Client: The target is a Bacteroides glycosyltransferase: NKFSNVYPTIIFIGRLEPKKQLHNILTAIYLLKKRQVNLNCVFIGNGSDKELLMKKAQELKIDKQVWFYGACYDEKQIAQLIFNADLCLSPGNVGLTSIHALSFGTPVITHNNFSHQMPEFEAIIKGVNGDFFKENDIEDMVTTTKNWFQNHPDKNAELIAHCYKIIDSKYNPYYQISIIKQALKQC

The starting minibinder is: MKKLREMQDDFKKKLKEESPNMTREEVIKFIRDHEKKMEEQPHYYTRGSSIPNLSAESLLKIINR

Backbone model:
């Protein structure tokens, strides 16, 4: 089910549940298409919203731009899918998906209500390896996504390196052990 | 590697759930035991097995509660 076009590809990985607000990805693709910006989307996962999302994609006439991959438990295959995507978009809370996407060179956009987010949102550095939009604001999400692709028309080596940098410096066992030791020294 | 990720996740959950019923010394020992377990694991880290973040500030708040 690979796309026959060369549009940039958005990826979402996780359970397809209402809390993830994935219908907003479809709305964003639709609105951007009407504004002459064409994007593809890959959903990796299963969940209660899958059928509703498929129906909405058909109703919005963007079904040829949306791939419902299904669940994937093969880490090498997931890595390939993430690396080949241009952007990971999480309308709801992003959680561990942020460090997962960055680990395979893919920038992340999610909402800016940080009190609702798990701490891993901190891996995202605005303008460097991702961006944030106002929570529950579909127009801000659309604008943020559009501006991202305007400023990063392709996923080049510099962008990929920015994604890797935060993971290699902070989200690894060596750094995490040092943080624990630092805390214990202050006792 | 998934094992280190799971260890860190489990540690964060247990610390949150059990620390209210621990003395300061018990919390410090629990944290120290976790640090030692992490050091004893193989160092076959890859980017695909990235580890959730801990913060020194959060640990100190629990220790000094």
């Amino acid at each position: 089910n690979k796309f026959s076009n060369v549009y940039p590809t958005i990826i979402f990985i996780g359970r397809l549940e209402p809390k993830k607000q994935l219908h907003n990805i479809l709305t964003a693709i639709y609105l951007l298409k009407k504004r002459q910006v064409n994007l593809n989307c890959v959903f990796i996962g299963n969940g209660s919203d899958k059928e509703l999302l498929m129906k909405k994609a058909q109703e919005l006439k963007i079904d040829k731009q949306v791939w419902f991959y299904g669940a994937c438990y093969d880490e090498k295959q997931i890595a390939q899918l993430i690396f080949n995507a241009d952007l990971c978009l999480s309308p709801g809370n992003v959680g561990l998906t942020s460090i997962h996407a960055l680990s395979f060179g893919t920038p992340v956009i999610t909402h800016n209500n940080f009190s609702h987010q798990m701490p891993e949102f901190e891996a995202i550095i605005k303008g460097v390896n991702g961006d944030f939009f106002k929570e529950n604001d579909i127009e801000d999400m659309v604008t943020t996504t559009k501006n991202w692709f305007q400023n990063h028309p392709d996923k080049n080596a510099e962008l990929i390196a920015h994604c890797y940098k935060i993971i290699d410096s902070k989200y690894n066992p060596y750094y995490q052990i040092s943080i624990i030791k630092q805390a214990l020294k202050q006792c | 590697m998934k094992k280190l990720r799971e260890m860190q996740d489990d540690f964060k959950k247990k610390l949150k759930e059990e620390s209210p019923n621990m003395t300061r010394e018990e919390v410090i020992k629990f944290i120290r035991d976790h640090e030692k377990k992490m050091e004893e694991q193989p160092h076959y880290y890859t980017r695909g097995s990235s580890i959730p973040n801990l913060s020194a500030e959060s640990l100190l708040k629990i220790i000094n509660r």

Consultant: Every structure and outcome here is a computational prediction, not an assay result.

Client: Does mutating the binder's Asn53 to Ile leave its affinity intact?

Consultant: No, predicted affinity drops. In the starting design, this loop residue rests against the target's Tyr171 and hydrogen-bonds to Gln176. Isoleucine cannot make that side-chain bond, which may matter here, but the mutant has no reliable pose to check.

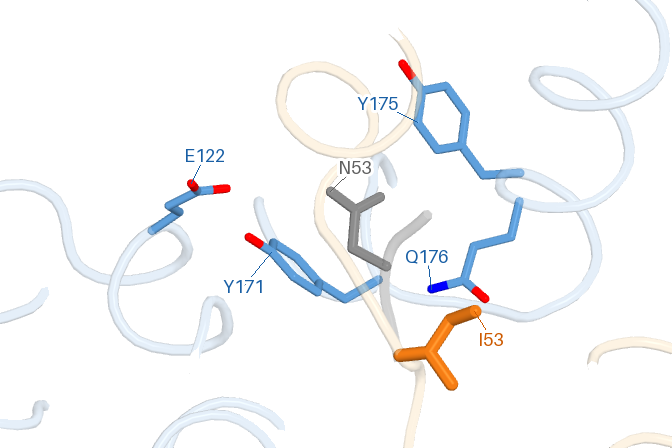
Asn53 to Ile near the target's Tyr171, Tyr175 and Gln176, with the old side chain gray, the new one orange and target residues blue. Throughout, dashed lines are the polar contacts of just the one model drawn; some don't hold up in repeat predictions, and the text doesn't count them.

Client: What is your best estimate of whether Arg47 to Asn strengthens, weakens or preserves binding?

Consultant: Weakens, by this estimate. From the binder's loop, Arg47 lies against the target's Ser103 and Tyr164 and forms a salt bridge with Asp168. The mutant's placement is uncertain, but short, neutral asparagine probably lacks the necessary reach and charge.

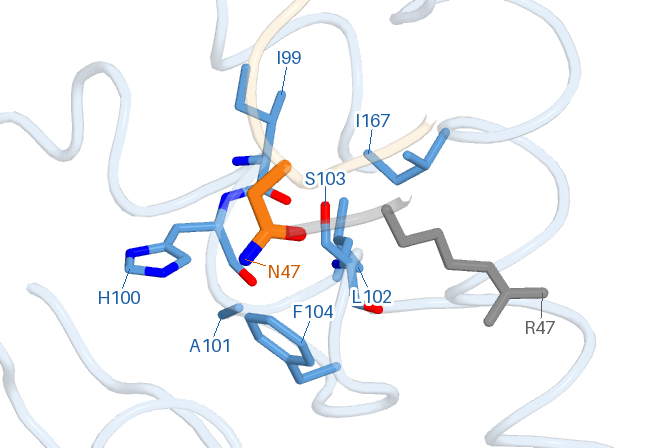
Arg47 to Asn, overlaid on the earlier pose, near the target's Ser103, Phe104 and Ile167.

Client: Does the Ala56 to Lys mutant retain less affinity than the starting design?

Consultant: Yes, it is predicted to retain less. Ala56, in the binder's third helix, only grazes the target's Ile179, Gln182 and Ala183. With no dependable model of the mutant complex, the contacts don't explain the loss.

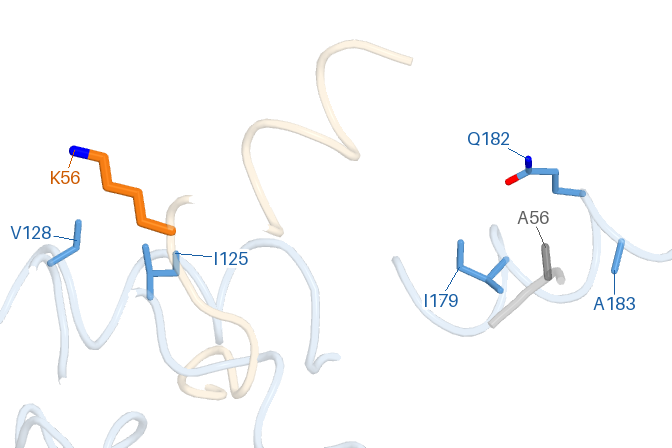
Ala56 to Lys, overlaid on the earlier pose, near the target's Ile179, Gln182 and Ala183.

Client: Say whether Pro52 to Asn hurts or helps.

Consultant: It hurts predicted binding. Pro52 sits against the target's Leu96, and its ring restrains the binder's loop. Flexible, polar asparagine may sacrifice both benefits, though how the mutant docks is unresolved.

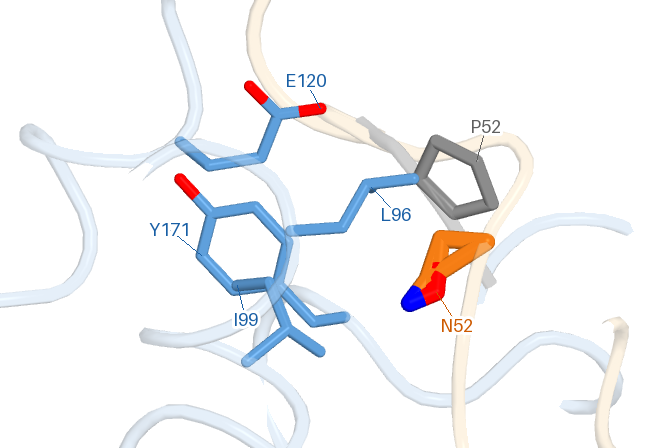
Pro52 to Asn near the target's Leu96, Ile99 and Glu120.

Client: Explain what Glu35 to Asp does.

Consultant: It impairs modelled binding. Glu35, in the binder's second helix, leans on the target's Ile177, Ile180 and Lys181. No trustworthy pose emerges, but aspartate is one carbon shorter, so it plausibly offers less packing while holding its charge close to a greasy patch.

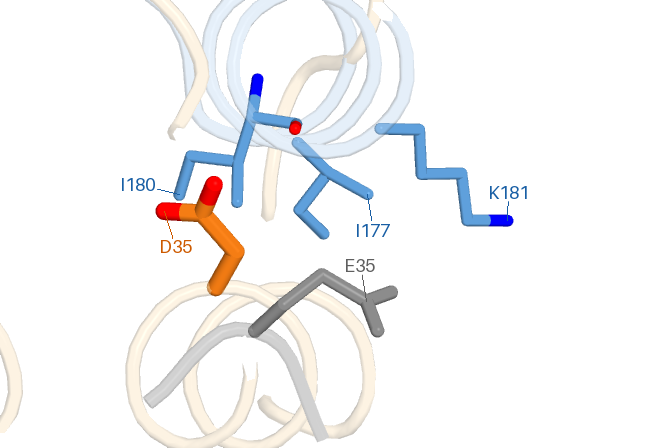
Glu35 to Asp, overlaid on the earlier pose, near the target's Ile177, Ile180 and Lys181.

Client: Is affinity intact after Ser50 to Ala?

Consultant: Predicted affinity actually increases. The loop's Ser50 hydrogen-bonds to the target's Ser103, whereas alanine lightly brushes Ile99, Ser103, Ile167 and Tyr171. These largely nonpolar surroundings may suit a methyl group better than a hydroxyl. This mutant becomes the current lead.

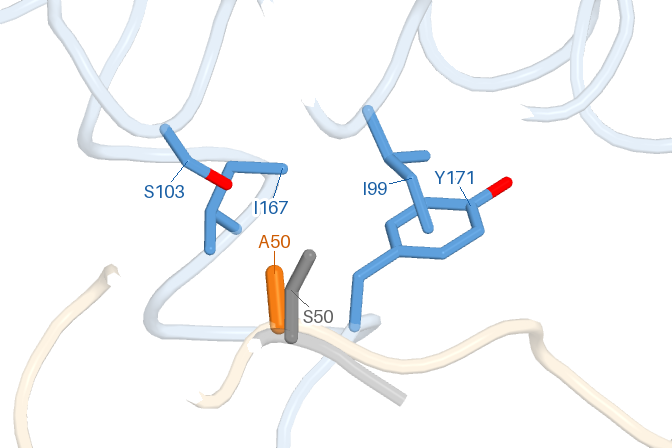
Ser50 to Ala among the target's Ile99, Ser103, Ile167 and Tyr171.

Client: Would you estimate that Tyr44 to Arg strengthens, weakens or preserves binding?

Consultant: Weakens it greatly, by this estimate. Tyr44, ending the binder's second helix, only skims the target's Tyr174, and the mutant cannot be placed reliably. So faint a contact doesn't explain the drop; perhaps the ring supports the binder's own shape.

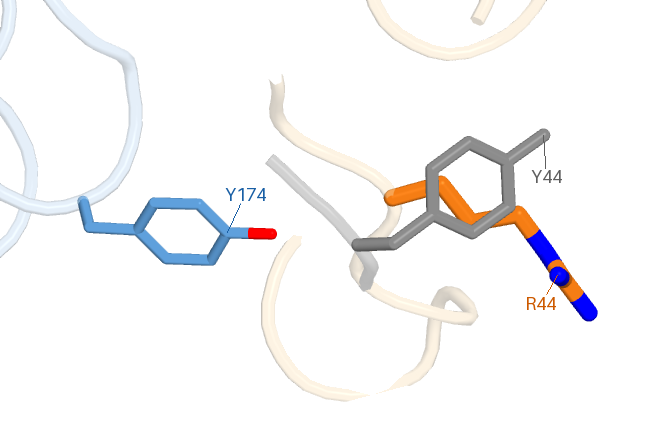
Tyr44 to Arg beside the target's Tyr174.

Client: Does the Arg24 to Ile mutant retain less affinity than the current lead?

Consultant: Yes, far less in the prediction. Arg24, early in the binder's second helix, hardly meets the target's Cys187. The mutant's position is uncertain, and the contacts leave the cause open.

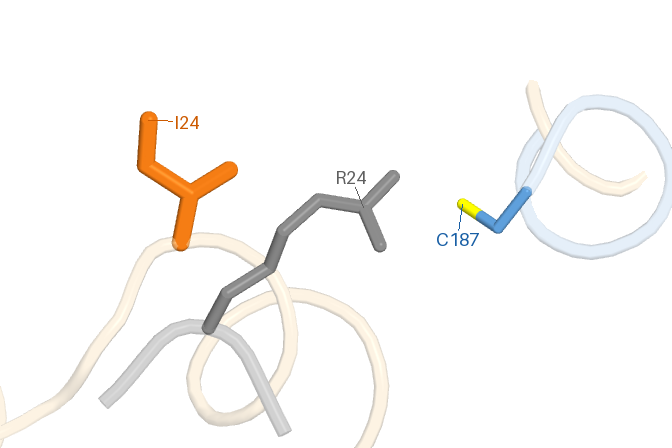
Arg24 to Ile, overlaid on the earlier pose, near the target's Cys187.

Client: Does Ile63 to Ala hurt or help?

Consultant: It hurts predicted binding badly. Ile63, in the binder's third helix, nestles against the target's Cys187. The mutant has no convincing pose, but alanine's small methyl group probably leaves a gap in the hydrophobic packing.

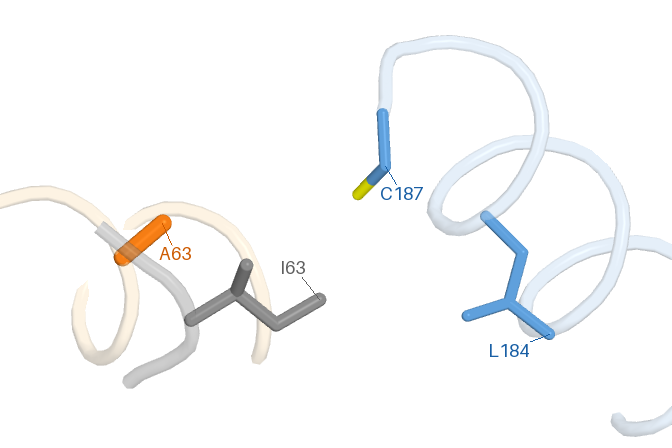
Ile63 to Ala near the target's Leu184 and Cys187.

Client: What does Pro42 to Lys do to binding?

Consultant: It enhances computed binding. Pro42, late in the binder's second helix, makes no lasting target contact. Lysine lies against the target's Pro173, Tyr174 and Ile177, and takes over a backbone hydrogen bond to Tyr174 from the binder's His43. Its long hydrocarbon stem likely suits that surface, and removing proline may also relax the helix. The current lead now includes Lys42.

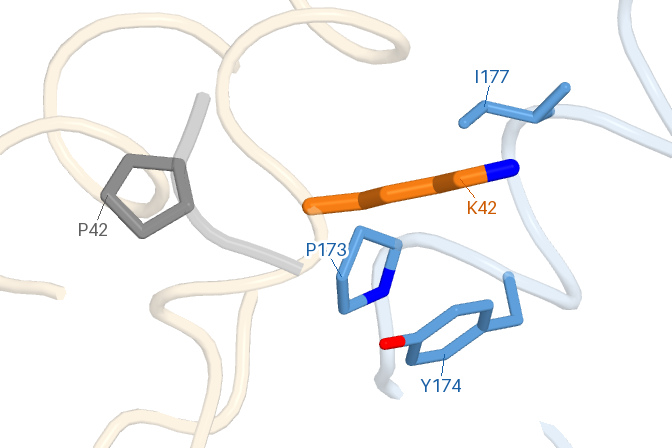
Pro42 to Lys near the target's Pro173, Tyr174 and Ile177, with the old binder overlaid on the new pose.

Client: Does Glu35 to Leu leave affinity intact?

Consultant: It goes further: predicted affinity rises. In the current lead, Glu35 contacts the target's Ile180 and Lys181; leucine adds Ile177. The binder's Arg5 also gains packing with the target's His100, and its Gln8 and Met38 replace its Ile51 against the target's Gln176. Together with the aspartate mutant, this suggests the patch prefers nonpolar bulk to charge. Leu35 is carried forward.

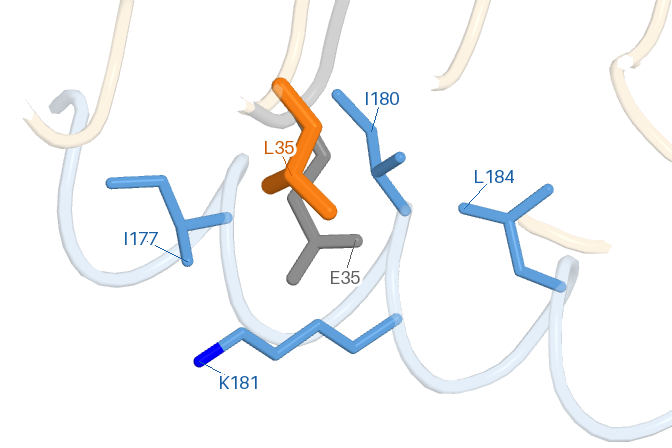
Glu35 to Leu near the target's Ile177, Ile180, Lys181 and Leu184.

Client: What is your best estimate for Gly48 to Ile: stronger, weaker or preserved binding?

Consultant: Weaker, by this estimate. The loop's Gly48 just grazes the target's Ser103 and Phe104, while isoleucine presses against Glu75 and Phe104. Other contacts shift: the binder's Gln8 and Met38 stop packing against the target's Gln176 as Ile51 returns to it, and Asn53 switches its hydrogen bond from the target's Lys170 backbone to Gln176. The loop may need glycine's flexibility more than extra contact, so Gly48 stays.

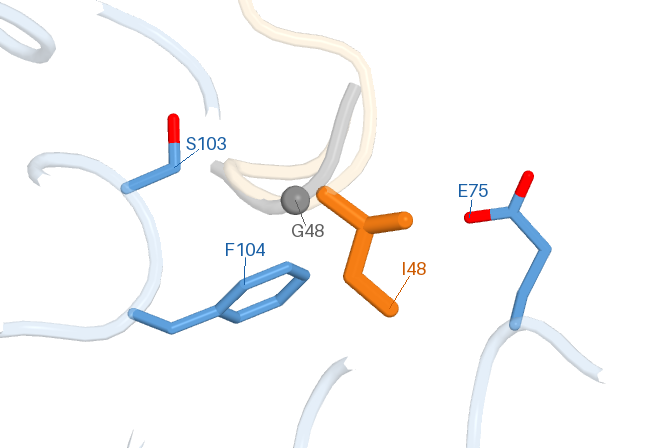
Gly48 to Ile near the target's Glu75, Ser103 and Phe104.

Client: Made in the current lead, does Ala56 to Lys retain less affinity?

Consultant: No, about the same is predicted. Where alanine makes only glancing contact, lysine hydrogen-bonds to the target's Gln182 and lies against it and Ala183. Among other shifts, the binder's Ile28 loses the target's Cys187 and its Pro52 loses the target's Glu120, so gains and losses may cancel. Ala56 stays.

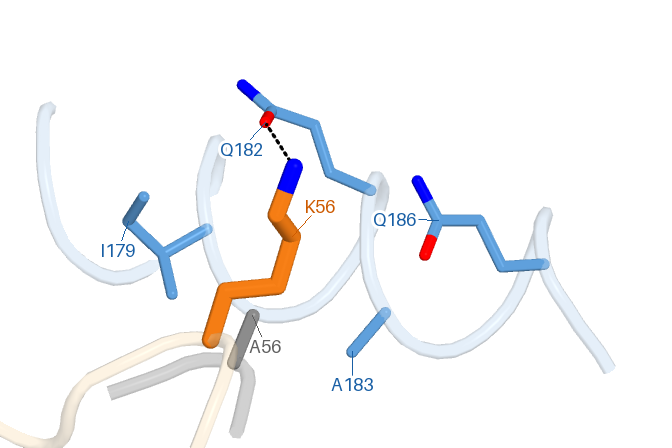
Ala56 to Lys near the target's Ile179, Gln182, Ala183 and Gln186.

Client: Say whether Asn53 to Ile hurts or helps the current lead.

Consultant: It helps predicted binding. Here Asn53 hydrogen-bonds to the target's Lys170 backbone and touches Tyr171. Isoleucine gives up that bond but fits against Lys170, Tyr171, Tyr175 and Gln176, where aromatic rings offer nonpolar surface. The same mutation sets back the starting design, so its value apparently depends on the mutations adopted since, though no mutant isolates which. Ile53 joins the current lead.

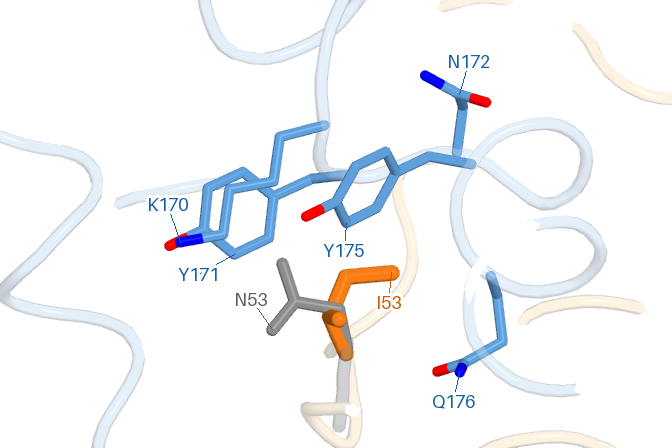
Asn53 to Ile among the target's Lys170, Tyr171, Tyr175 and Gln176.

Client: Explain what Leu4 to Pro does.

Consultant: It leaves predicted binding about unchanged. Leu4, in the binder's first helix, rests on the target's Pro173, which the new proline scarcely reaches. The binder's Lys42 also loses that contact, while its Lys3 gains a salt bridge with the target's Glu75, perhaps compensating. Leu4 stays.

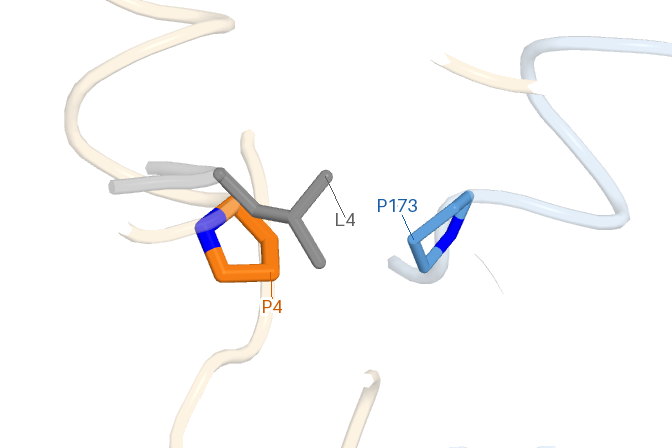
Leu4 to Pro beside the target's Pro173.

Client: Which design comes out best overall?

Consultant: The one combining Ser50 to Ala, Pro42 to Lys, Glu35 to Leu and Asn53 to Ile. It is predicted to bind far better than the start, with a confidently modelled interface.

Its sequence is: MKKLREMQDDFKKKLKEESPNMTREEVIKFIRDHLKKMEEQKHYYTRGSAIPILSAESLLKIINR

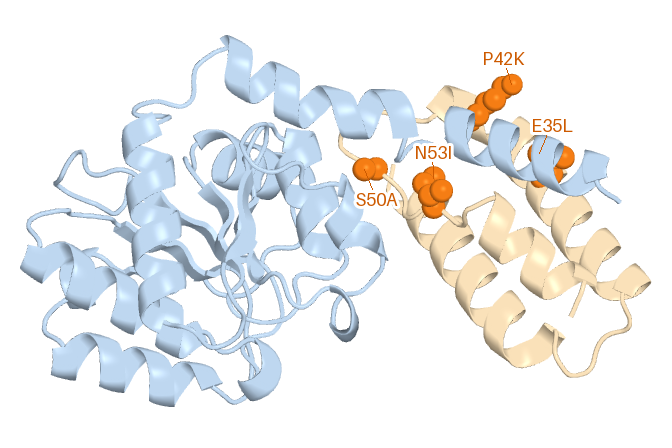
The final complex, with the target pale blue, the binder pale orange and side chains that differ from the start as orange spheres.

Client: What does this target want from a binder?

Consultant: The predictions favor nonpolar coverage of the target's stretch from Tyr171 to Cys187. On the binder, that means leucine at 35 against the two isoleucines, a long side chain such as lysine at 42, and hydrophobic bulk at 63. Its loop favors small, nonpolar Ala50, rigid Pro52 and, with the other adopted mutations present, Ile53 beside the tyrosines. Long, positive Arg47 pairs with the target's Asp168, while the binder's backbone at 51 and 54 hydrogen-bonds to the target's Tyr171 and Gln176.

They disfavor shortening the binder's side chains at 35, 47 or 63 and putting branched bulk at Gly48. Keep its Arg24 and Tyr44 despite their faint contacts, and expect no gain from lysine at 56 or proline at 4. Added contacts alone do not ensure better predicted binding, and a mutation's effect can change with the design around it.